Scientist: The target is an EthD family reductase from Nitrososphaerota, possibly just one domain of it. The binder, an antibody Fv, sits where the target's helices meet its strands and a neighboring loop.

Target sequence: MIKLMYILKRREGMSREEFREYWLKNHAPIVLKMPKLRKYVVNVSSGDSEFDGVAELWFDTADDMNTALKSEEGRAVVKDAGNFVSKAYVLTVEEHSLL

Starting binder: VH: QVQLVQSGAEVKKPGSSVKVSCKASGGSFSKGVYSWVRQAPGQGLEWMGGIIPIWDMANYAQKFQGRVTITADESTSTAYMELSSLRSEDTAVYYCARPLEDTVLFFVALEVWGQGTLVTVSS VL: AIRMTQSPSSVSASVGDRVTITCRASQGISRRLAWYQQKPGRAPKLLISTASKLQSGVPSRFSGGGSGRGFTLTISSLQLEDFATYYCQQYYDEELTFGQGTKVEIK

A model of the two together, with the target as the first chain:
């Protein structure tokens, strides 16, 4: 499996509660429409931090990931992110499960 | 330490197309956003559009919709802007620009600029 | 698209003068506003983001303010190297737009 992590800062002027509500209620349903997406985890920061959340997305292969990111559904995700995100940093990671 | 280096000046005839390149170094090309901004002689700055390579997603200013195509080649870390059906009014310096940080959103200030590419459209 | 209107279009000033440039947006843009300096034959240089955040290496005589629809750039004591054209830019929506520019000239 291939994993992407998006490290997010909320839109300026938005409270952490508004960020959480928008993400879970409005944005996440859009992300779930992406083709080939196997797992999606939303991590909202529980306190004061430079970063307000981390999205984790899993795909079977790099080709599946590229298909999803470059799809119309993937474009809709990026467009909708502007409603609640000011900065989005992406990591492609090598995941090591130790349990 | 991201740097943007653009292709050289071009002279074009009306009705033709131009394709300007912007090679990035010192960062992750695919995980950023790249904008194209032009400036006609004695005029202001005009955003034309941008691309997020990892999403293969381009956005265009309404004024240029249908005439501009922005693409990216991840293997060479190079963004391209192609403007078709050139007119004398398209004579301008064309800049590529991006934020310093590797953000994958279009909602950005432009911290890093290429040197500019003069495109002259003449009879 | 969000229209950005700068005033004045130009200003004649002397070294040591205080210069204020105004930028207004056609709708609320929160604090998603940047200011750029451009000298002839050079690429623009980002001075300020988030309406008031000075970029690294920018002299403290530059300051920005405002929120919503109205924004200012102030040069507290104009230096010789500050004679340039200044642009505001909104980054509130996906179509980025610039103000028309303000040229600061030697009196």

Numbering runs sequentially along each chain, and binder residues are marked VH or VL. What are we judging by?

Colleague: Every structure and binding outcome here is computed rather than measured. Each variant is compared with the working design, the best so far.

Scientist: Can you tell me how binding shifts, if at all, with VH T103N?

Colleague: It's predicted to shift upward, so this becomes the working design. In CDR-H3, VH Thr103 hydrogen-bonds to the backbone of target Ala88. Asparagine keeps that bond and adds packing against target Lys87, which probably outweighs VH Glu101 losing its packing on target Tyr89.

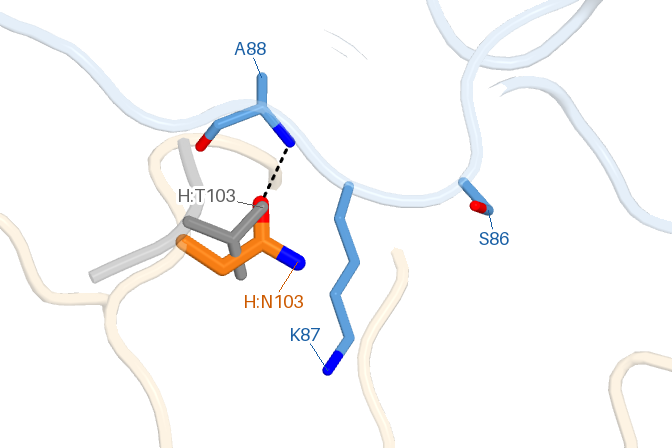
VH T103N beside target Ser86, Lys87 and Ala88, with the old side chain gray, the new one orange and target residues blue. Throughout, dashed lines are the polar contacts of just the one model drawn; the text follows the consensus of the predictions, so the two can differ.

Scientist: Assume VH M57L is introduced. Is binding predicted to drop?

Colleague: Yes, it's predicted to drop, so methionine stays. VH Met57, in CDR-H2, lies against target Arg75 and Val78, while leucine reaches only Arg75. Spanning both may take the longer, more flexible side chain.

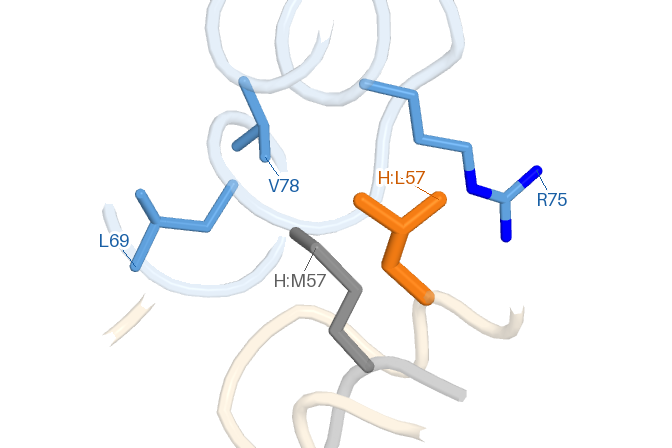
VH M57L with target Leu69, Arg75 and Val78.

Scientist: What happens to binding in the VL R32S variant?

Colleague: It likely stays put, and the working design keeps arginine. VL Arg32, in CDR-L1, rests against target Arg11 despite their shared positive charge. Serine gives up most of that contact but removes the repulsion, and VL Ser30 gains a hydrogen bond to the backbone of target Glu12. These effects may cancel.

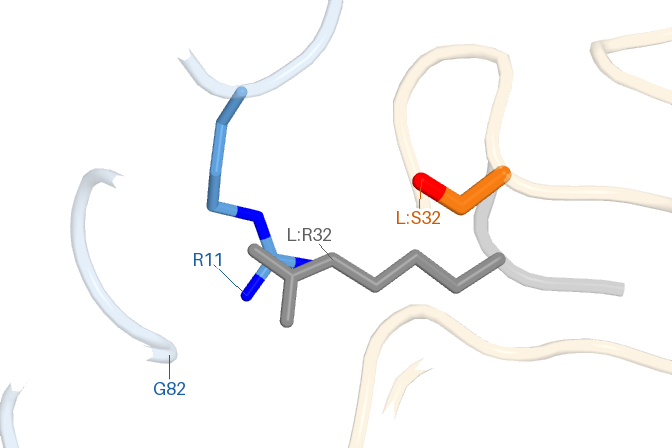
VL R32S with target Arg11 and Gly82.

Scientist: Suppose VH D102R is present. Does this become a poorer binder?

Colleague: Yes, a poorer one by prediction, so it's dropped. VH Asp102 only grazes target Tyr89, and arginine only grazes Ala88 and Tyr89. The contacts don't explain the loss, though a positive charge in the loop facing target Lys87 may be unwelcome.

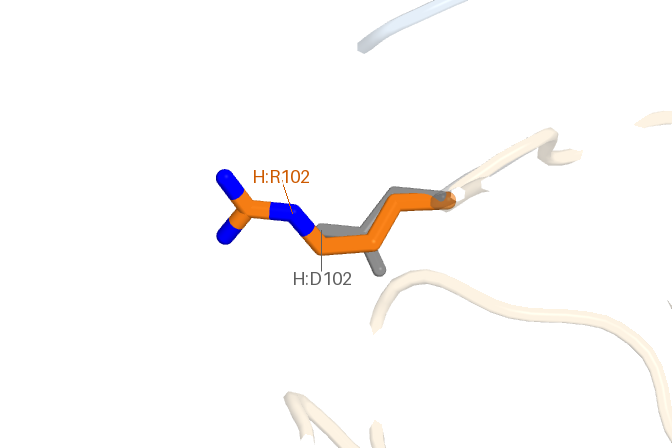
VH D102R, with no target residue close enough to be drawn.

Scientist: Does VL R32K weaken or strengthen binding?

Colleague: It weakens predicted binding, so arginine stays. Lysine still leans on target Arg11 and makes a hydrogen bond to the backbone of target Gly82. Nothing there clearly accounts for the decline.

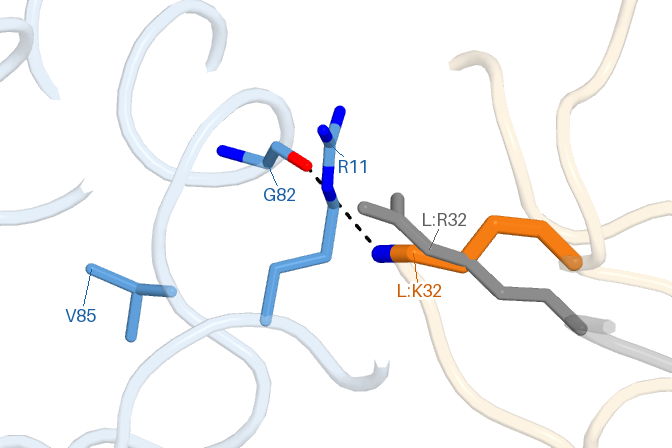
VL R32K with target Arg11, Gly82 and Val85.

Scientist: Can I order VH F107Q without worrying about losing binding?

Colleague: Yes, binding is predicted to improve, and the substitution is carried forward. VH Phe107 packs against target Gly82, whereas glutamine just brushes Lys79 and Gly82, and VH Leu105 loses its packing on target Lys87. Those contacts don't show why it helps. Perhaps a polar side chain suits this end of the helix better than an aromatic ring.

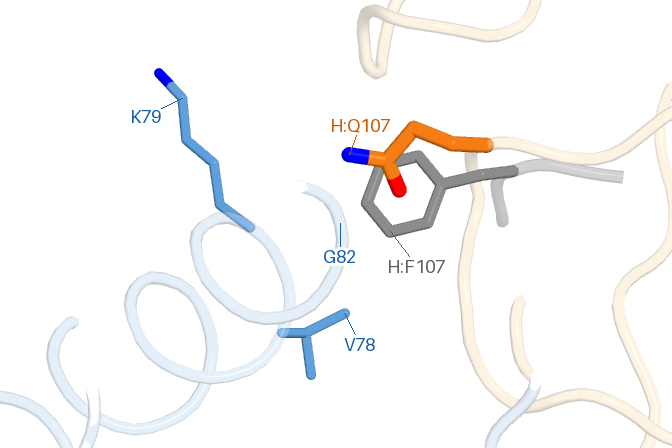
VH F107Q with target Val78, Lys79 and Gly82.

Scientist: How does binding shift, if at all, with VH K31N?

Colleague: Upward in the prediction, so it joins the working design. In CDR-H1, VH Lys31 packs on target Val90 and hydrogen-bonds to its backbone. Asparagine does both and also meets target Tyr89. VH Ile54 and Asp102 gain packing on target Val90 and Tyr89 respectively, although VH Glu101 loses a hydrogen bond to Tyr89 and VH Val104 loses contact with target Tyr6. The shorter, neutral residue seems to fit this strand more snugly.

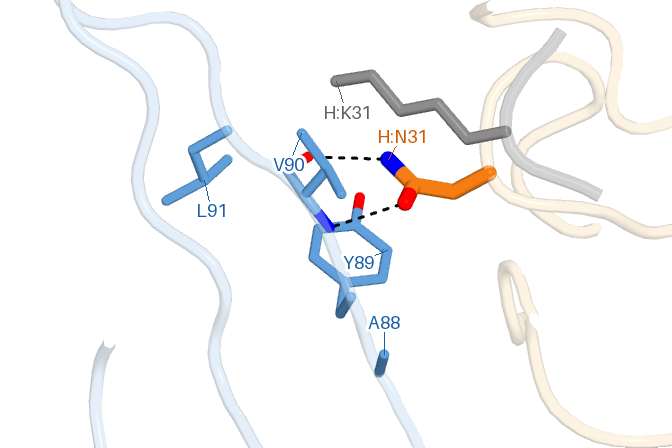
VH K31N with target Ala88, Tyr89, Val90 and Leu91.

Scientist: If VH D102E is introduced, is binding predicted to drop?

Colleague: Yes, it's expected to fall, and aspartate remains. VH Asp102 now packs against target Tyr89, while glutamate only skims Lys87, Ala88 and Tyr89. The charge is unchanged, so the lost packing is the likelier cause.

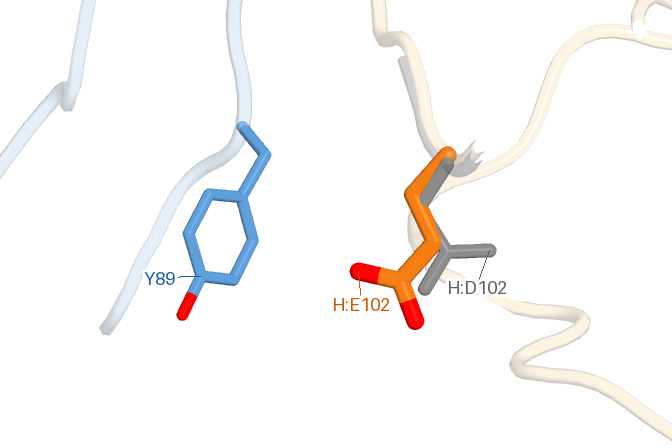
VH D102E with target Tyr89.

Scientist: What happens to binding with VH E101R?

Colleague: Predicted binding goes down sharply, so glutamate stays. VH Glu101 forms a salt bridge with target Lys87, and arginine hardly touches that lysine. Replacing an attractive charge pair with two positive charges plausibly explains the large loss.

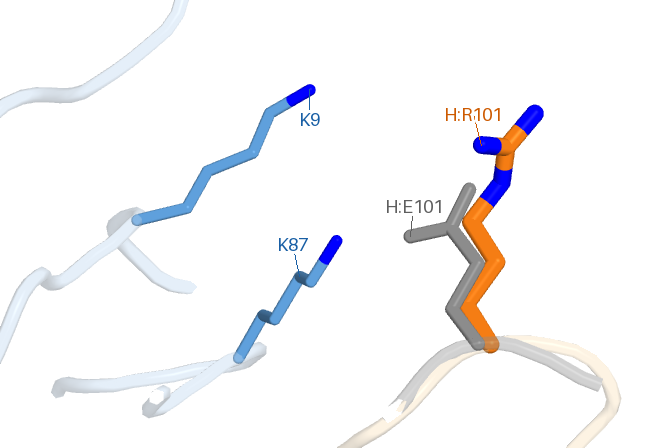
VH E101R with target Lys9 and Lys87.

Scientist: Suppose VL R32Y is present. Is the binder poorer?

Colleague: Yes, it's modelled as poorer and isn't kept. In the current working design, VL Arg32 packs on target Arg11 and Asn83 and hydrogen-bonds to the backbones of Gly82 and Asn83. Tyrosine packs on and hydrogen-bonds to Arg11 but loses the rest, and VH Asn31 comes off target Tyr89. Those losses may matter, though serine's earlier tolerance argues against arginine being essential.

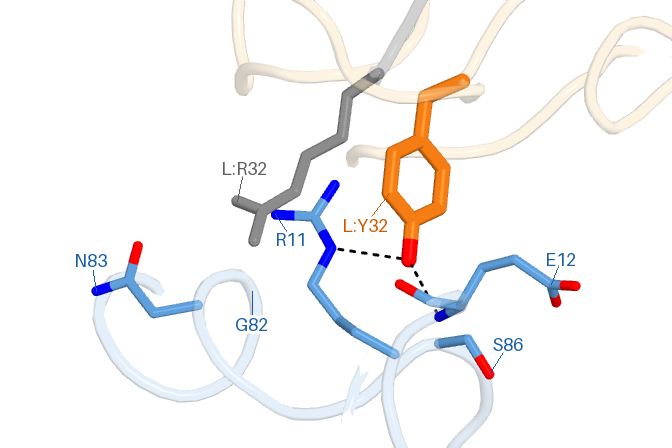
VL R32Y with target Arg11, Glu12, Gly82, Asn83 and Ser86.

Scientist: Does VH N103D weaken or strengthen binding?

Colleague: It greatly weakens computed binding, so asparagine stays. By now VH Asn103 hydrogen-bonds to the backbones of both target Ser86 and Ala88. Aspartate keeps the Ala88 bond and the Lys87 packing but loses the Ser86 bond. VH Asn31 also lets go of target Tyr89 and Val90, while VH Val104 and Leu105 gain some packing. Unlike an amide, a carboxylate cannot donate a hydrogen bond, so it is probably a poor neighbor for backbone carbonyls.

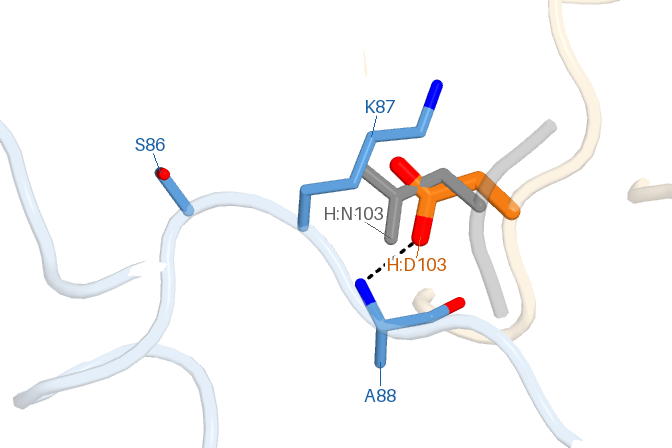
VH N103D with target Ser86, Lys87 and Ala88.

Scientist: Can I order VH N103L without worrying about losing binding?

Colleague: No, binding likely drops, and it's set aside. Leucine packs against target Lys87 and Tyr89 but makes neither of asparagine's backbone bonds. VH Glu101 gains contacts with Tyr89, while VH Asn31 loses that packing and its bond to target Val90. Packing alone apparently can't replace the amide.

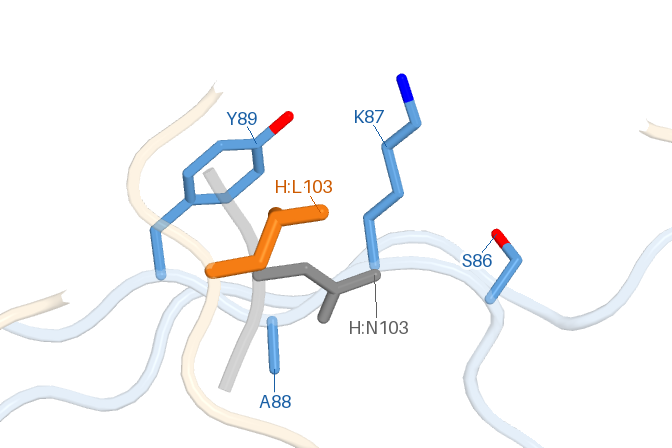
VH N103L with target Ser86, Lys87, Ala88 and Tyr89.

Scientist: Can you tell me how binding shifts, if at all, with VH F106W?

Colleague: It's predicted to shift upward, and tryptophan enters the working design. VH Phe106 has no consistent target contact, and the larger ring only brushes target Val78. VH Leu105 regains packing on target Lys87, while VH Val104 loses it on Ala88. The benefit may be indirect, through how CDR-H3 settles.

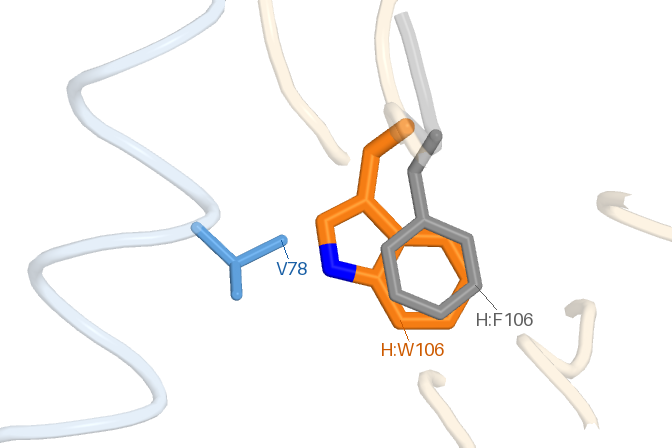
VH F106W with target Val78.

Scientist: Assume VH V104M is introduced. Is binding predicted to drop?

Colleague: Yes, it's predicted to drop steeply, so valine stays. Both residues make a backbone-to-backbone hydrogen bond with target Ala88 and pack on Val90. VH Trp106 even gains packing on target Val78, but VH Asn31 loses its hold on target Tyr89 and Val90. The longer side chain may disturb the fit along the strand, where compact, beta-branched valine is well suited.

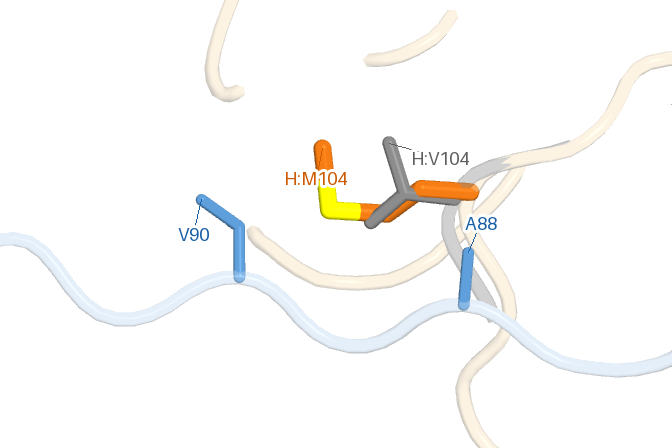
VH V104M with target Ala88 and Val90.

Scientist: What happens to binding with VH D102E, now that VH Trp106 is in place?

Colleague: It likely stays put, and aspartate is retained. This time glutamate packs against target Tyr89 just as aspartate does. That fits the idea that its earlier cost comes from losing this contact, and suggests the effect depends on the surrounding loop.

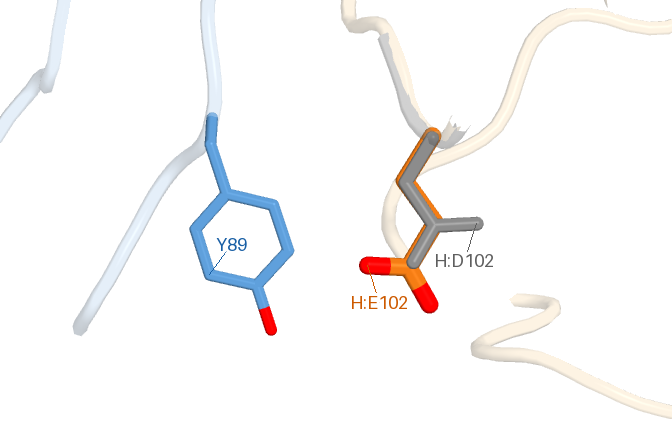
VH D102E with target Tyr89.

Scientist: Which design comes out best overall?

Colleague: The one with VH K31N, T103N, F106W and F107Q and an unchanged VL. It's predicted to bind far better than the starting design, with a confidently modelled interface.

Final binder: VH: QVQLVQSGAEVKKPGSSVKVSCKASGGSFSNGVYSWVRQAPGQGLEWMGGIIPIWDMANYAQKFQGRVTITADESTSTAYMELSSLRSEDTAVYYCARPLEDNVLWQVALEVWGQGTLVTVSS VL: AIRMTQSPSSVSASVGDRVTITCRASQGISRRLAWYQQKPGRAPKLLISTASKLQSGVPSRFSGGGSGRGFTLTISSLQLEDFATYYCQQYYDEELTFGQGTKVEIK

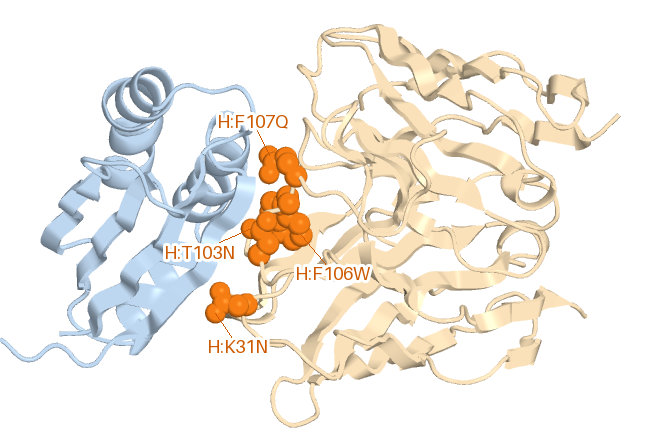
The whole final complex, with the target pale blue, the binder pale orange and side chains that differ from the start as orange spheres.

Scientist: So what does this target want from a binder?

Colleague: The predictions favor a close fit along the target strand from Ser86 to Val90. That means an acid at VH 101 for Lys87, a small amide at VH 103 for the backbone, compact valine at VH 104, and asparagine at VH 31 against Tyr89 and Val90. VH 102 does best with an acid that packs on Tyr89.

Hydrophobic side chains supply much of the rest. VH Met57 spans target Arg75 and Val78. VH Trp55 meets target Leu4, Tyr6, Met65, Leu69 and Val90, and VH Leu105 covers Ala81 and Val85 through Ala88, though neither position is varied here. Tryptophan is favored at VH 106 and glutamine at VH 107, which in the final model hydrogen-bonds to the backbone of target Lys79. Beside target Arg11, VL 32 accepts arginine or serine.

The predictions disfavor arginine at VH 101 or 102, aspartate or leucine at VH 103, methionine at VH 104, leucine at VH 57, and lysine or tyrosine at VL 32. The largest computed losses come from disturbing the salt bridge, the amide or the valine along that strand.